# Fitting a helical minibinder to a DUF397 protein

The surface that the binder covers on its target, a DUF397 domain-containing protein from Actinomycetes, consists mostly of loops. They are rich in glycine and proline, with aromatic and charged side chains scattered among them. All structures and outcomes described here are computed predictions, and none comes from an experiment.

Target sequence: MPRKSRKPRRLVADGRTYLWTLRHHHRAGASGRSEDCRETLTLYPQADGSGGPLRIVFAEAPGRYVPGGAPFGSGDVGFVRGGSLNLHEPGAVRALLDEALAGGRWPDDRRATEIDGWTLLEAASARHS

Starting binder, 75 residues: NYNFDKFGLSGAELAEGERILRHIREVKNEETRENMAFALRQLERKVRKSGALSRKRKRRLRRLIRFLRRVLRRQ

Predicted complex (target, then binder):
């Protein structure tokens, strides 16, 4: 399967510009079924002096379904009691960013930061898109 | 195993149906059940609102989703 690079999209939040990408990843299991499906949202800060990128990962787990692709498409996450998001929507990405920043979860002195997206889901889903 | 062939779905759609069924079989408590029930409702809504799916495809996918919801309820 050929590897495809996704074109970064722009998000402007509170006067700051970020680039972001969304990537679906899984392992091919027996009979070609997708296994260990996950969605990773990566935000790249663009301001001088910023730390490294933020990766927000939604990995499938018991009670945490992550679509494997067709027919439902990638990027739909959060199918849990705490809410749901479509990560292709800039408003959903903004909500996750805002929640990460409000919680102090993206320090500016590290090369990269990774967050379990399920820990952000309920609060981010409650924010307006 | 359930016979998904009667839904008239593509191989990829059937494979995803099987993945969802696995998640349903892994339900062990009310929290996990509520999560899966919510997921199925959201998938059905997404199918209903799709501009990319033909009316025939929507009917087939909704039948699959309703079947999966029935399996979850009996769990």
């Amino acid at each position: 399967m050929p590897r495809k690079s996704r074109k970064p999209r722009r998000l402007v939040a509170d006067g700051r510009t970020y680039l972001w990408t969304l990537r679906h990843h899984h392992r091919a299991g027996a009979s070609g079924r997708s296994e260990d499906c996950r969605e990773t949202l990566t935000l790249y800060p663009q301001a001088d002096g910023s730390g490294g990128p933020l990766r927000i990962v939604f990995a499938e787990a018991p009670g945490r379904y992550v679509p494997g692709g067709a027919p439902f498409g990638s990027g739909d996450v959060g199918f849990v009691r705490g809410g749901s998001l479509n990560l292709h929507e800039p408003g959903a990405v903004r909500a996750l960013l805002d929640e990460a920043l409000a919680g102090g979860r993206w320090p500016d002195d590290r090369r990269a930061t990774e967050i379990d997206g399920w820990t952000l889901l309920e609060a981010a889903s409650a924010r307006h898109s | 195993n359930y016979n998904f062939d009667k839904f008239g779905l593509s191989g990829a759609e059937l494979a995803e149906g099987e993945r969802i069924l696995r998640h349903i079989r892994e339900v062990k408590n009310e929290e996990t059940r509520e999560n899966m029930a919510f997921a199925l409702r959201q998938l059905e809504r997404k199918v209903r609102k799709s501009g990319a799916l033909s009316r025939k495809r929507k009917r087939r996918l909704r039948r699959l989703i309703r079947f999966l919801r029935r399996v979850l309820r009996r769990q």

The binder meets this surface mainly through helices 1 and 2, with a small contribution from helix 3. Each variant is made from the best design so far, called the incumbent, and is compared with it.

## The N-terminal loop and the faces of helices 1 and 2

The first edit, F4L, replaces a binder loop residue that has no stable contact with the target. For this variant, the predicted strength of binding grows, and F4L is carried forward. L4 also stays clear of the target, so the contacts do not explain the gain.

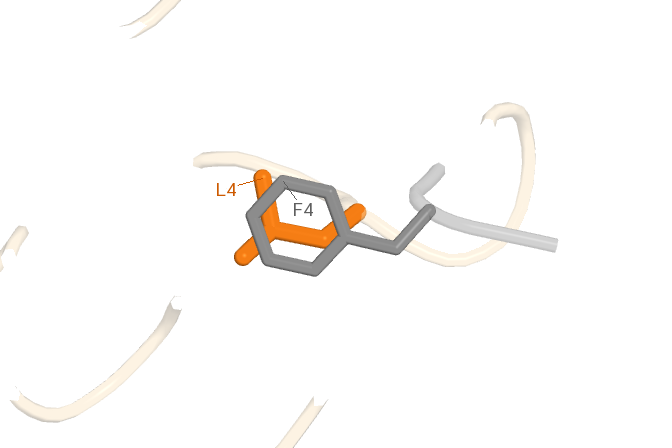
F4L, with the old side chain gray and the new one orange; target residues, blue in close-ups, are too distant to be drawn here. Here and below, any dashes link polar atoms that lie close in one sampled model; the text follows the consensus of the predictions, so the two can differ.

Q42K puts a positive charge on helix 2, where the glutamine rests against target F79. Relative to the incumbent, the variant is predicted to bind far worse. K42 only grazes target D76, S84 and N86, and binder N35 loses its hydrogen bond to the backbone of target G63. These changes may reflect a less favorable seating of helix 2 in this particular sequence.

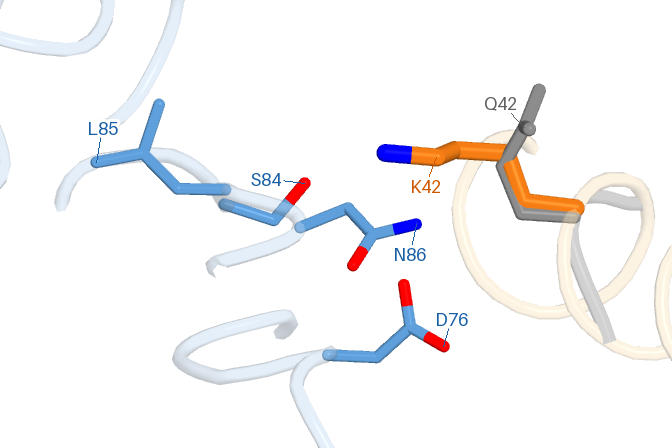
Q42K with target D76, S84, L85 and N86, the old binder laid onto the new pose.

R19N shortens a helix 1 arginine that forms a salt bridge with target E60, hydrogen-bonds to the backbone of target S34 and V66, and lies against target R33, S34 and C37. In this variant, modelled recognition of the target is much poorer. N19 merely brushes target A70 and P71. Asparagine probably lacks both the reach and the charge to take over the arginine's partners.

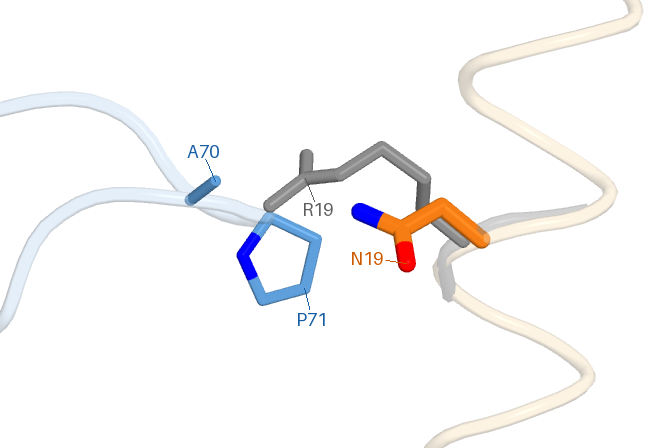
R19N with target A70 and P71, the old binder laid onto the new pose.

E34R and L43M come together on helix 2. Binder E34 pairs with target R81, while L43 sits against the rings of target Y65 and F72. On this prediction, the edits would make binding far weaker. M43 still touches both rings, but R34 has no lasting partner. Reversing the charge opposite an arginine is a plausible cause, although the methionine may share the blame.

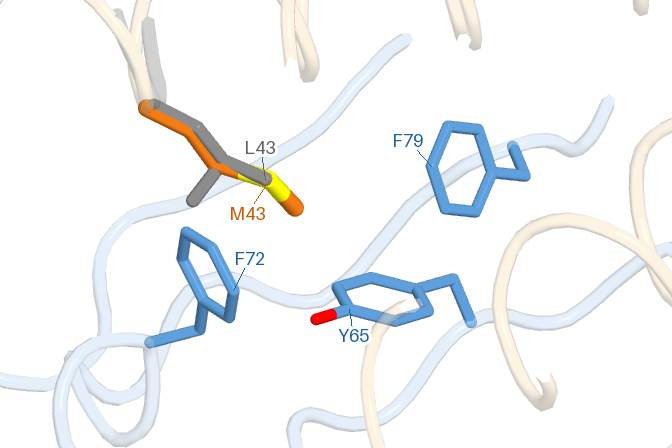
L43M with target Y65, F72 and F79, the old binder laid onto the new pose.

I24V trims a helix 1 residue that makes no regular contact with the target. When it is introduced, predicted binding holds about steady, and the incumbent keeps I24. V24 is also out of contact, although nearby binder I20 now meets target F72. The position seems to tolerate a small loss of bulk.

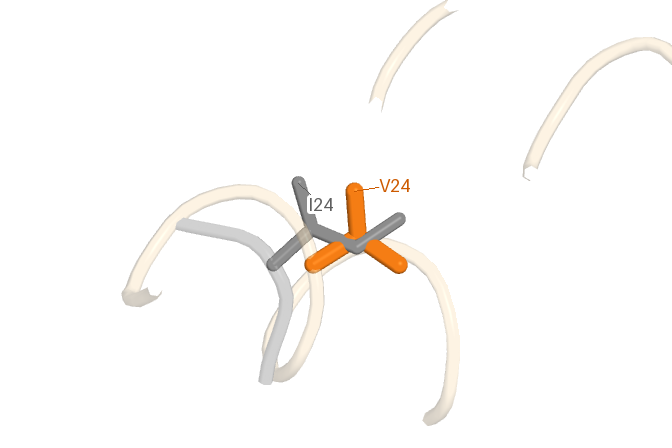
I24V, with no target residue near enough to be drawn.

F38L removes an aromatic ring from helix 2 that lies on target F79, V80 and G83. In the model, the edit renders the binder much less sticky toward the target. L38 only skims target F79 and V80, which suggests that the smaller, branched side chain cannot cover the patch as the flat ring does in this pose.

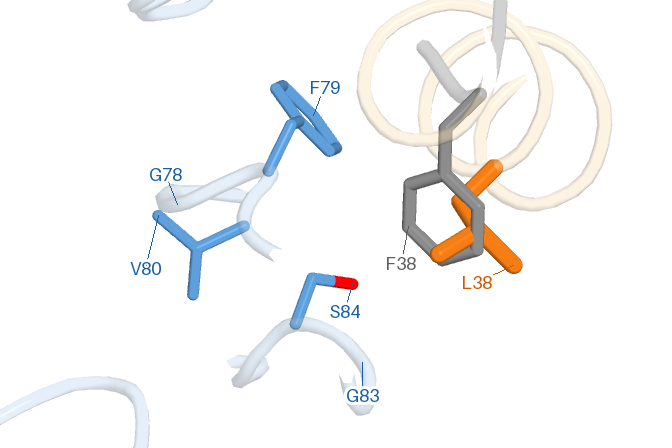
F38L with target G78, F79, V80, G83 and S84.

## Polar contacts with the target backbone

R19L and N35H alter both main helices. Binder R19 engages target E60 and the backbone of S34 and V66, while binder N35 hydrogen-bonds to the backbone of target G63 and R81. For this variant, the computed strength of binding shrinks sharply. The binder cannot be placed reliably, so its new contacts are unknown. A leucine side chain offers no charge or hydrogen bonds, and histidine is bulkier than asparagine, so either edit could be responsible.

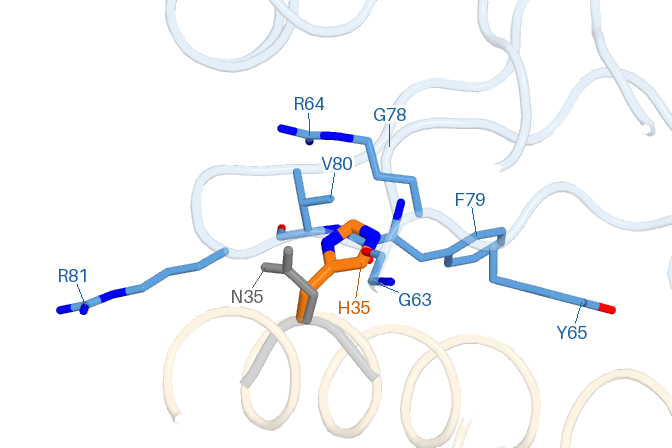
N35H with target G63, Y65, V80, R81 and their neighbors, the variant laid onto the earlier design's pose.

E16D and E26F change two helix 1 glutamates. E16 hydrogen-bonds to target Y65 and the backbone of G68 and leans on F72, whereas E26 hardly reaches target P62. Relative to the incumbent, the pair is expected to bind far worse. No dependable pose emerges. Aspartate keeps the charge but may be too short for the hydrogen bonds, though its effect cannot be separated from that of the new phenylalanine.

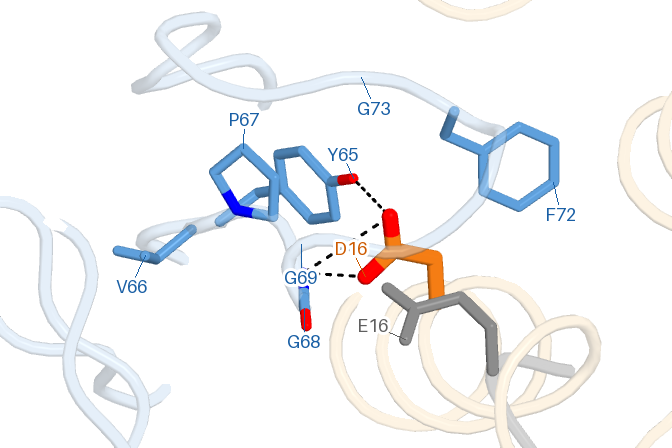
E16D with target Y65, V66, P67, G68, G69, F72 and G73.

## Helix 2 and its neighbors

N29T changes the binder loop leading into helix 2, and Q42K accompanies it. N29 has no persistent target contact, and Q42 rests against target F79. In this variant, predicted recognition of the target is better, and both edits join F4L in the incumbent.

Neither new residue holds a steady contact, but helix 1 adjusts. Binder I20 gains target F72, H23 gains a hydrogen bond to the backbone of target G63, and R19 stops leaning on target R33 and S34. Because Q42K alone does badly in the same background, the difference points to N29T. The loop edit may alter how the helices settle, but whether it would help without K42 is untested.

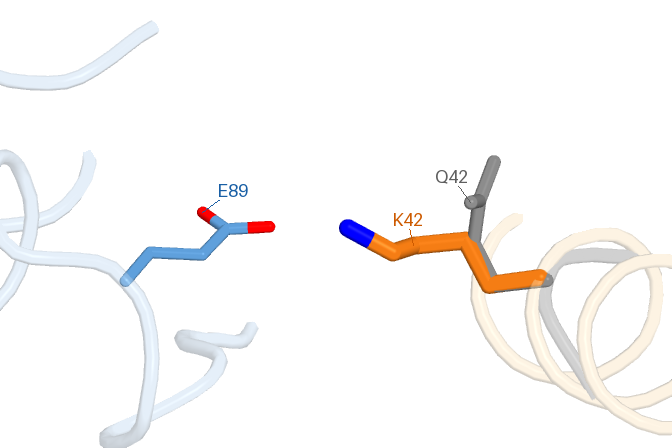
Q42K with target E89, the old binder laid onto the new pose.

L43I and K46R lie about a turn apart on helix 2. L43 nestles against target F72 and F79, while K46 pairs with target D76 and hydrogen-bonds to the backbone of F72 and S74. On this prediction, the edits would make binding much weaker. The model finds no trustworthy placement. Both changes look conservative, but isoleucine branches closer to the backbone and arginine has a broader charged tip, so either may spoil a close fit.

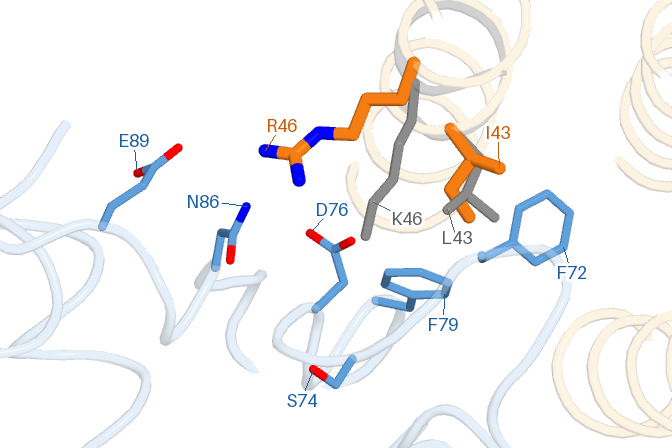
K46R and L43I with target F72, S74, D76, F79, N86 and E89, the variant laid onto the earlier design's pose.

Next come H23F and F38Y. On helix 1, H23 hydrogen-bonds to target E60 and the backbone of G63 and lies along R64 and Y65; binder F38 has no stable contact in this incumbent. When the edits are introduced, modelled binding declines steeply. F23 keeps much of the packing but has no side-chain hydrogen bonds, Y38 meets target F79, and binder E16 and I20 lose their packing against target Y65. Losing histidine's polar ring is a likely cost, though neither edit is tested alone.

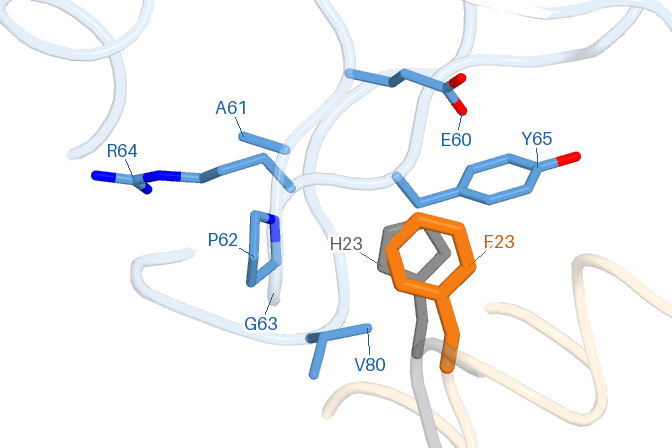
H23F with target E60 through Y65 and V80.

E18Y replaces a helix 1 glutamate that forms a salt bridge with target R33, and K42T replaces a lysine that currently has no fixed partner. The pair is computed to render the binder less sticky toward the target. Y18 lies against target R33, T42 touches target F79, and the pose shifts. Binder I20 and H23 give up their contacts with target F72 and G63, respectively. The new packing apparently does not repay these losses and the missing salt bridge.

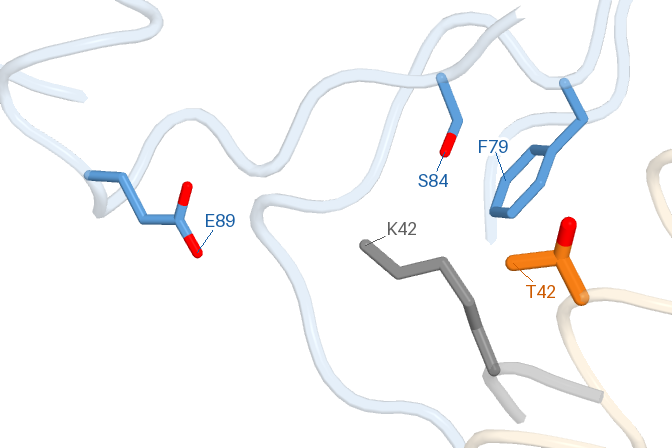
K42T with target F79, S84 and E89.

## The aromatic patch around target F72

E16R reverses the charge of the binder residue that hydrogen-bonds to target Y65 and G68, and L43Q puts a polar group where leucine meets target F72 and F79. For this variant, the predicted strength of binding shrinks greatly. The binder adopts a different pose. R16 touches target G68 and F72 without the former hydrogen bonds, while Q43 lies along target P71, F72 and G73 and bonds to the F72 backbone. Either edit may undermine the original arrangement.

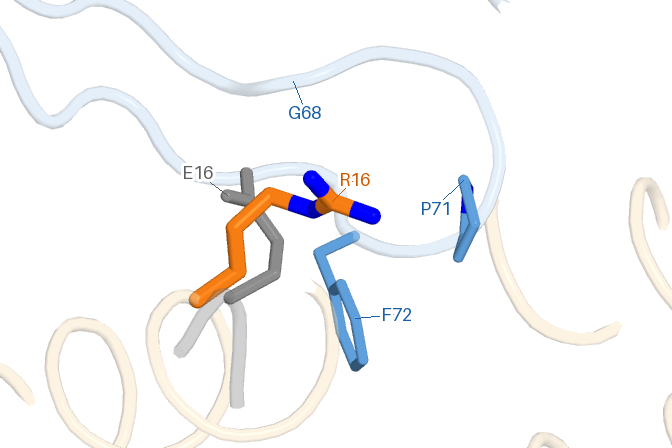
E16R with target G68, P71 and F72, the old binder laid onto the new pose.

L43V, made alone, shortens the same leucine beside target F72 and F79. Relative to the incumbent, it is predicted to bind far worse. V43 keeps target F72 but no longer reaches F79, and binder H23 loses its bond to target G63. Hydrophobic character alone appears insufficient here. A need for leucine's length and shape would also fit the paired variants carrying methionine, isoleucine or glutamine.

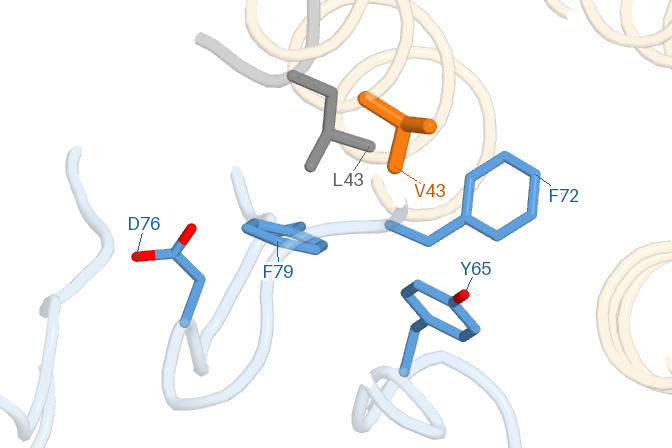
L43V with target Y65, F72, D76 and F79.

## The charged and polar flanks

R19K changes the binder's salt-bridge partner for target E60, and R60N changes a helix 3 residue with no steady target contact. In this variant, computed recognition of the target is better, and both edits enter the incumbent. K19 keeps the salt bridge, lies against target Y65 and hydrogen-bonds to the backbone of V66, although binder H23 lets go of target E60. Binder N60 remains out of contact. The lysine's fit is the more visible explanation, but an indirect effect of R60N cannot be excluded.

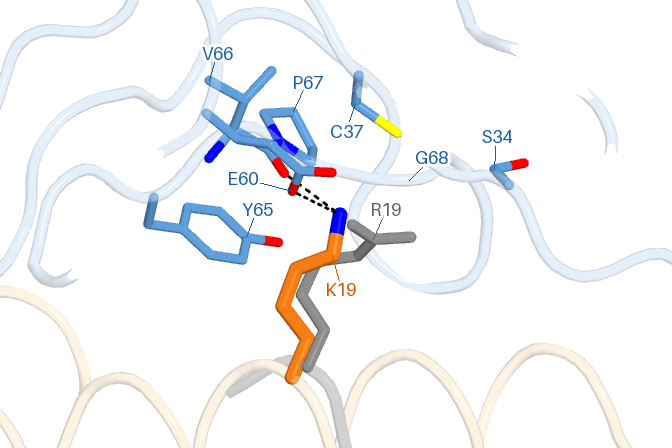
R19K with target S34, C37, E60 and Y65 through G68.

A15Q enlarges a helix 1 alanine that sits against target R33, and K42T removes a lysine that now pairs with target D76. On this prediction, the edits would make binding far weaker. Q15 scarcely meets target R33, and T42 trades the salt bridge for contact with target F79. As in the earlier K42T variant, binder I20 loses target F72 and H23 loses its bond to target G63. The repetition casts suspicion on threonine, although each case includes another edit.

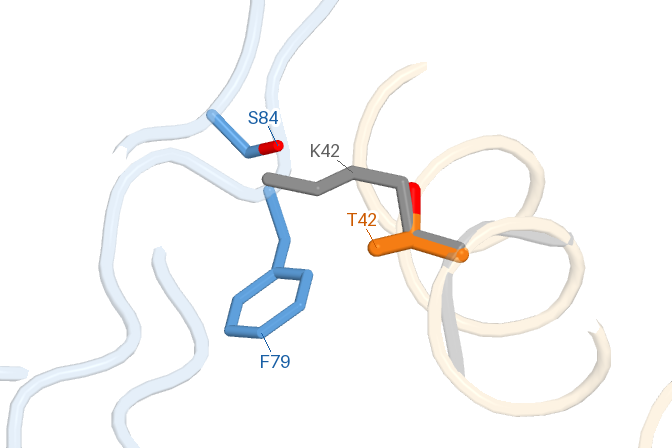
K42T with target F79 and S84, the old binder laid onto the new pose.

A12I and N35D come together. Binder A12 lightly touches target A70, while N35 on helix 2 now hydrogen-bonds to the backbone of target V80 and rests on V80 and G83. When the edits are introduced, predicted binding declines sharply. I12 adds no firmer contact, D35 bonds to the backbone of target R81 instead, and binder M36 loses its backbone hydrogen bond with target F79. Aspartate lacks asparagine's side-chain donor and may unsettle this stretch, though A12I could contribute.

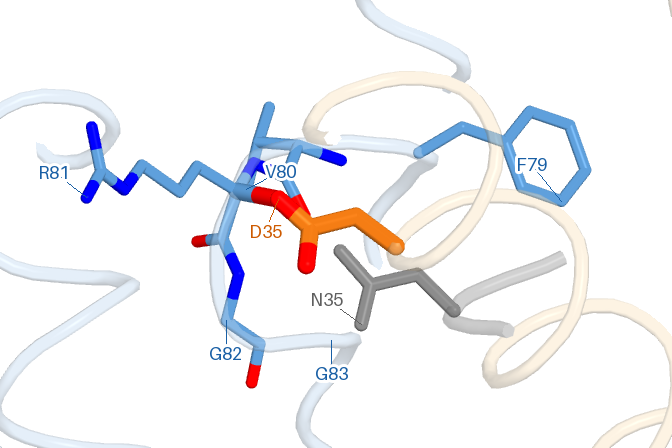
N35D with target F79 through G83.

E16K and K19M change neighboring turns of helix 1. E16 bonds to target Y65 and G68, and K19 to target E60 and V66. In the model, the edits render the binder far less sticky toward the target. No reliable pose is available to inspect. Lysine cannot accept hydrogen bonds as glutamate does, and methionine cannot form a salt bridge, so either could disrupt this polar network.

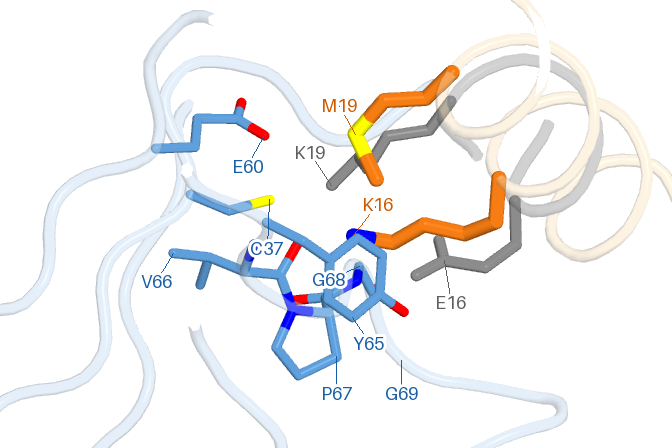
E16K and K19M with target C37, E60 and Y65 through G69, the variant laid onto the earlier design's pose.

## The whole interface

The best design overall carries F4L, R19K, N29T, Q42K and R60N, and it is predicted to bind far better than the start, with a confidently modelled interface.

Final sequence: NYNLDKFGLSGAELAEGEKILRHIREVKTEETRENMAFALRKLERKVRKSGALSRKRKRNLRRLIRFLRRVLRRQ

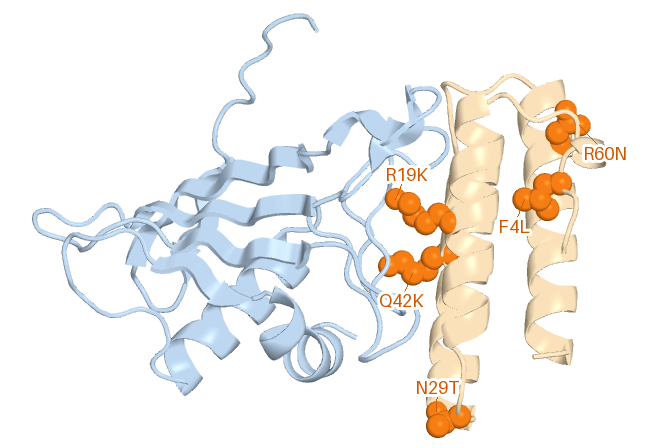
The final complex, with the target pale blue, the binder pale orange and the side chains that differ from the start as orange spheres.

The predictions favor a binder that covers target Y65, F72 and F79 with well-fitted nonpolar side chains. Leucine at binder position 43 has the clearest support, with binder I20, M36, A39, V47 and I65 completing the patch. Phenylalanine is preferred to leucine at binder position 38, although its direct contact does not persist.

Around that patch, the predictions favor polar side chains that reach the target's loop backbone and charges. On helix 1 these are glutamate at 16, a long positive residue at 19 facing target E60, and histidine at 23. On helix 2 they are asparagine at 35 and lysine at 46 facing target D76. Lysine at binder position 42 is favored only alongside T29, a reminder that loops outside the interface can matter.

The predictions argue against shortening binder residues 19, 38 or 43. More tentatively, since the evidence comes from paired edits, they also argue against reversing interface charges or giving up hydrogen bonds for extra bulk.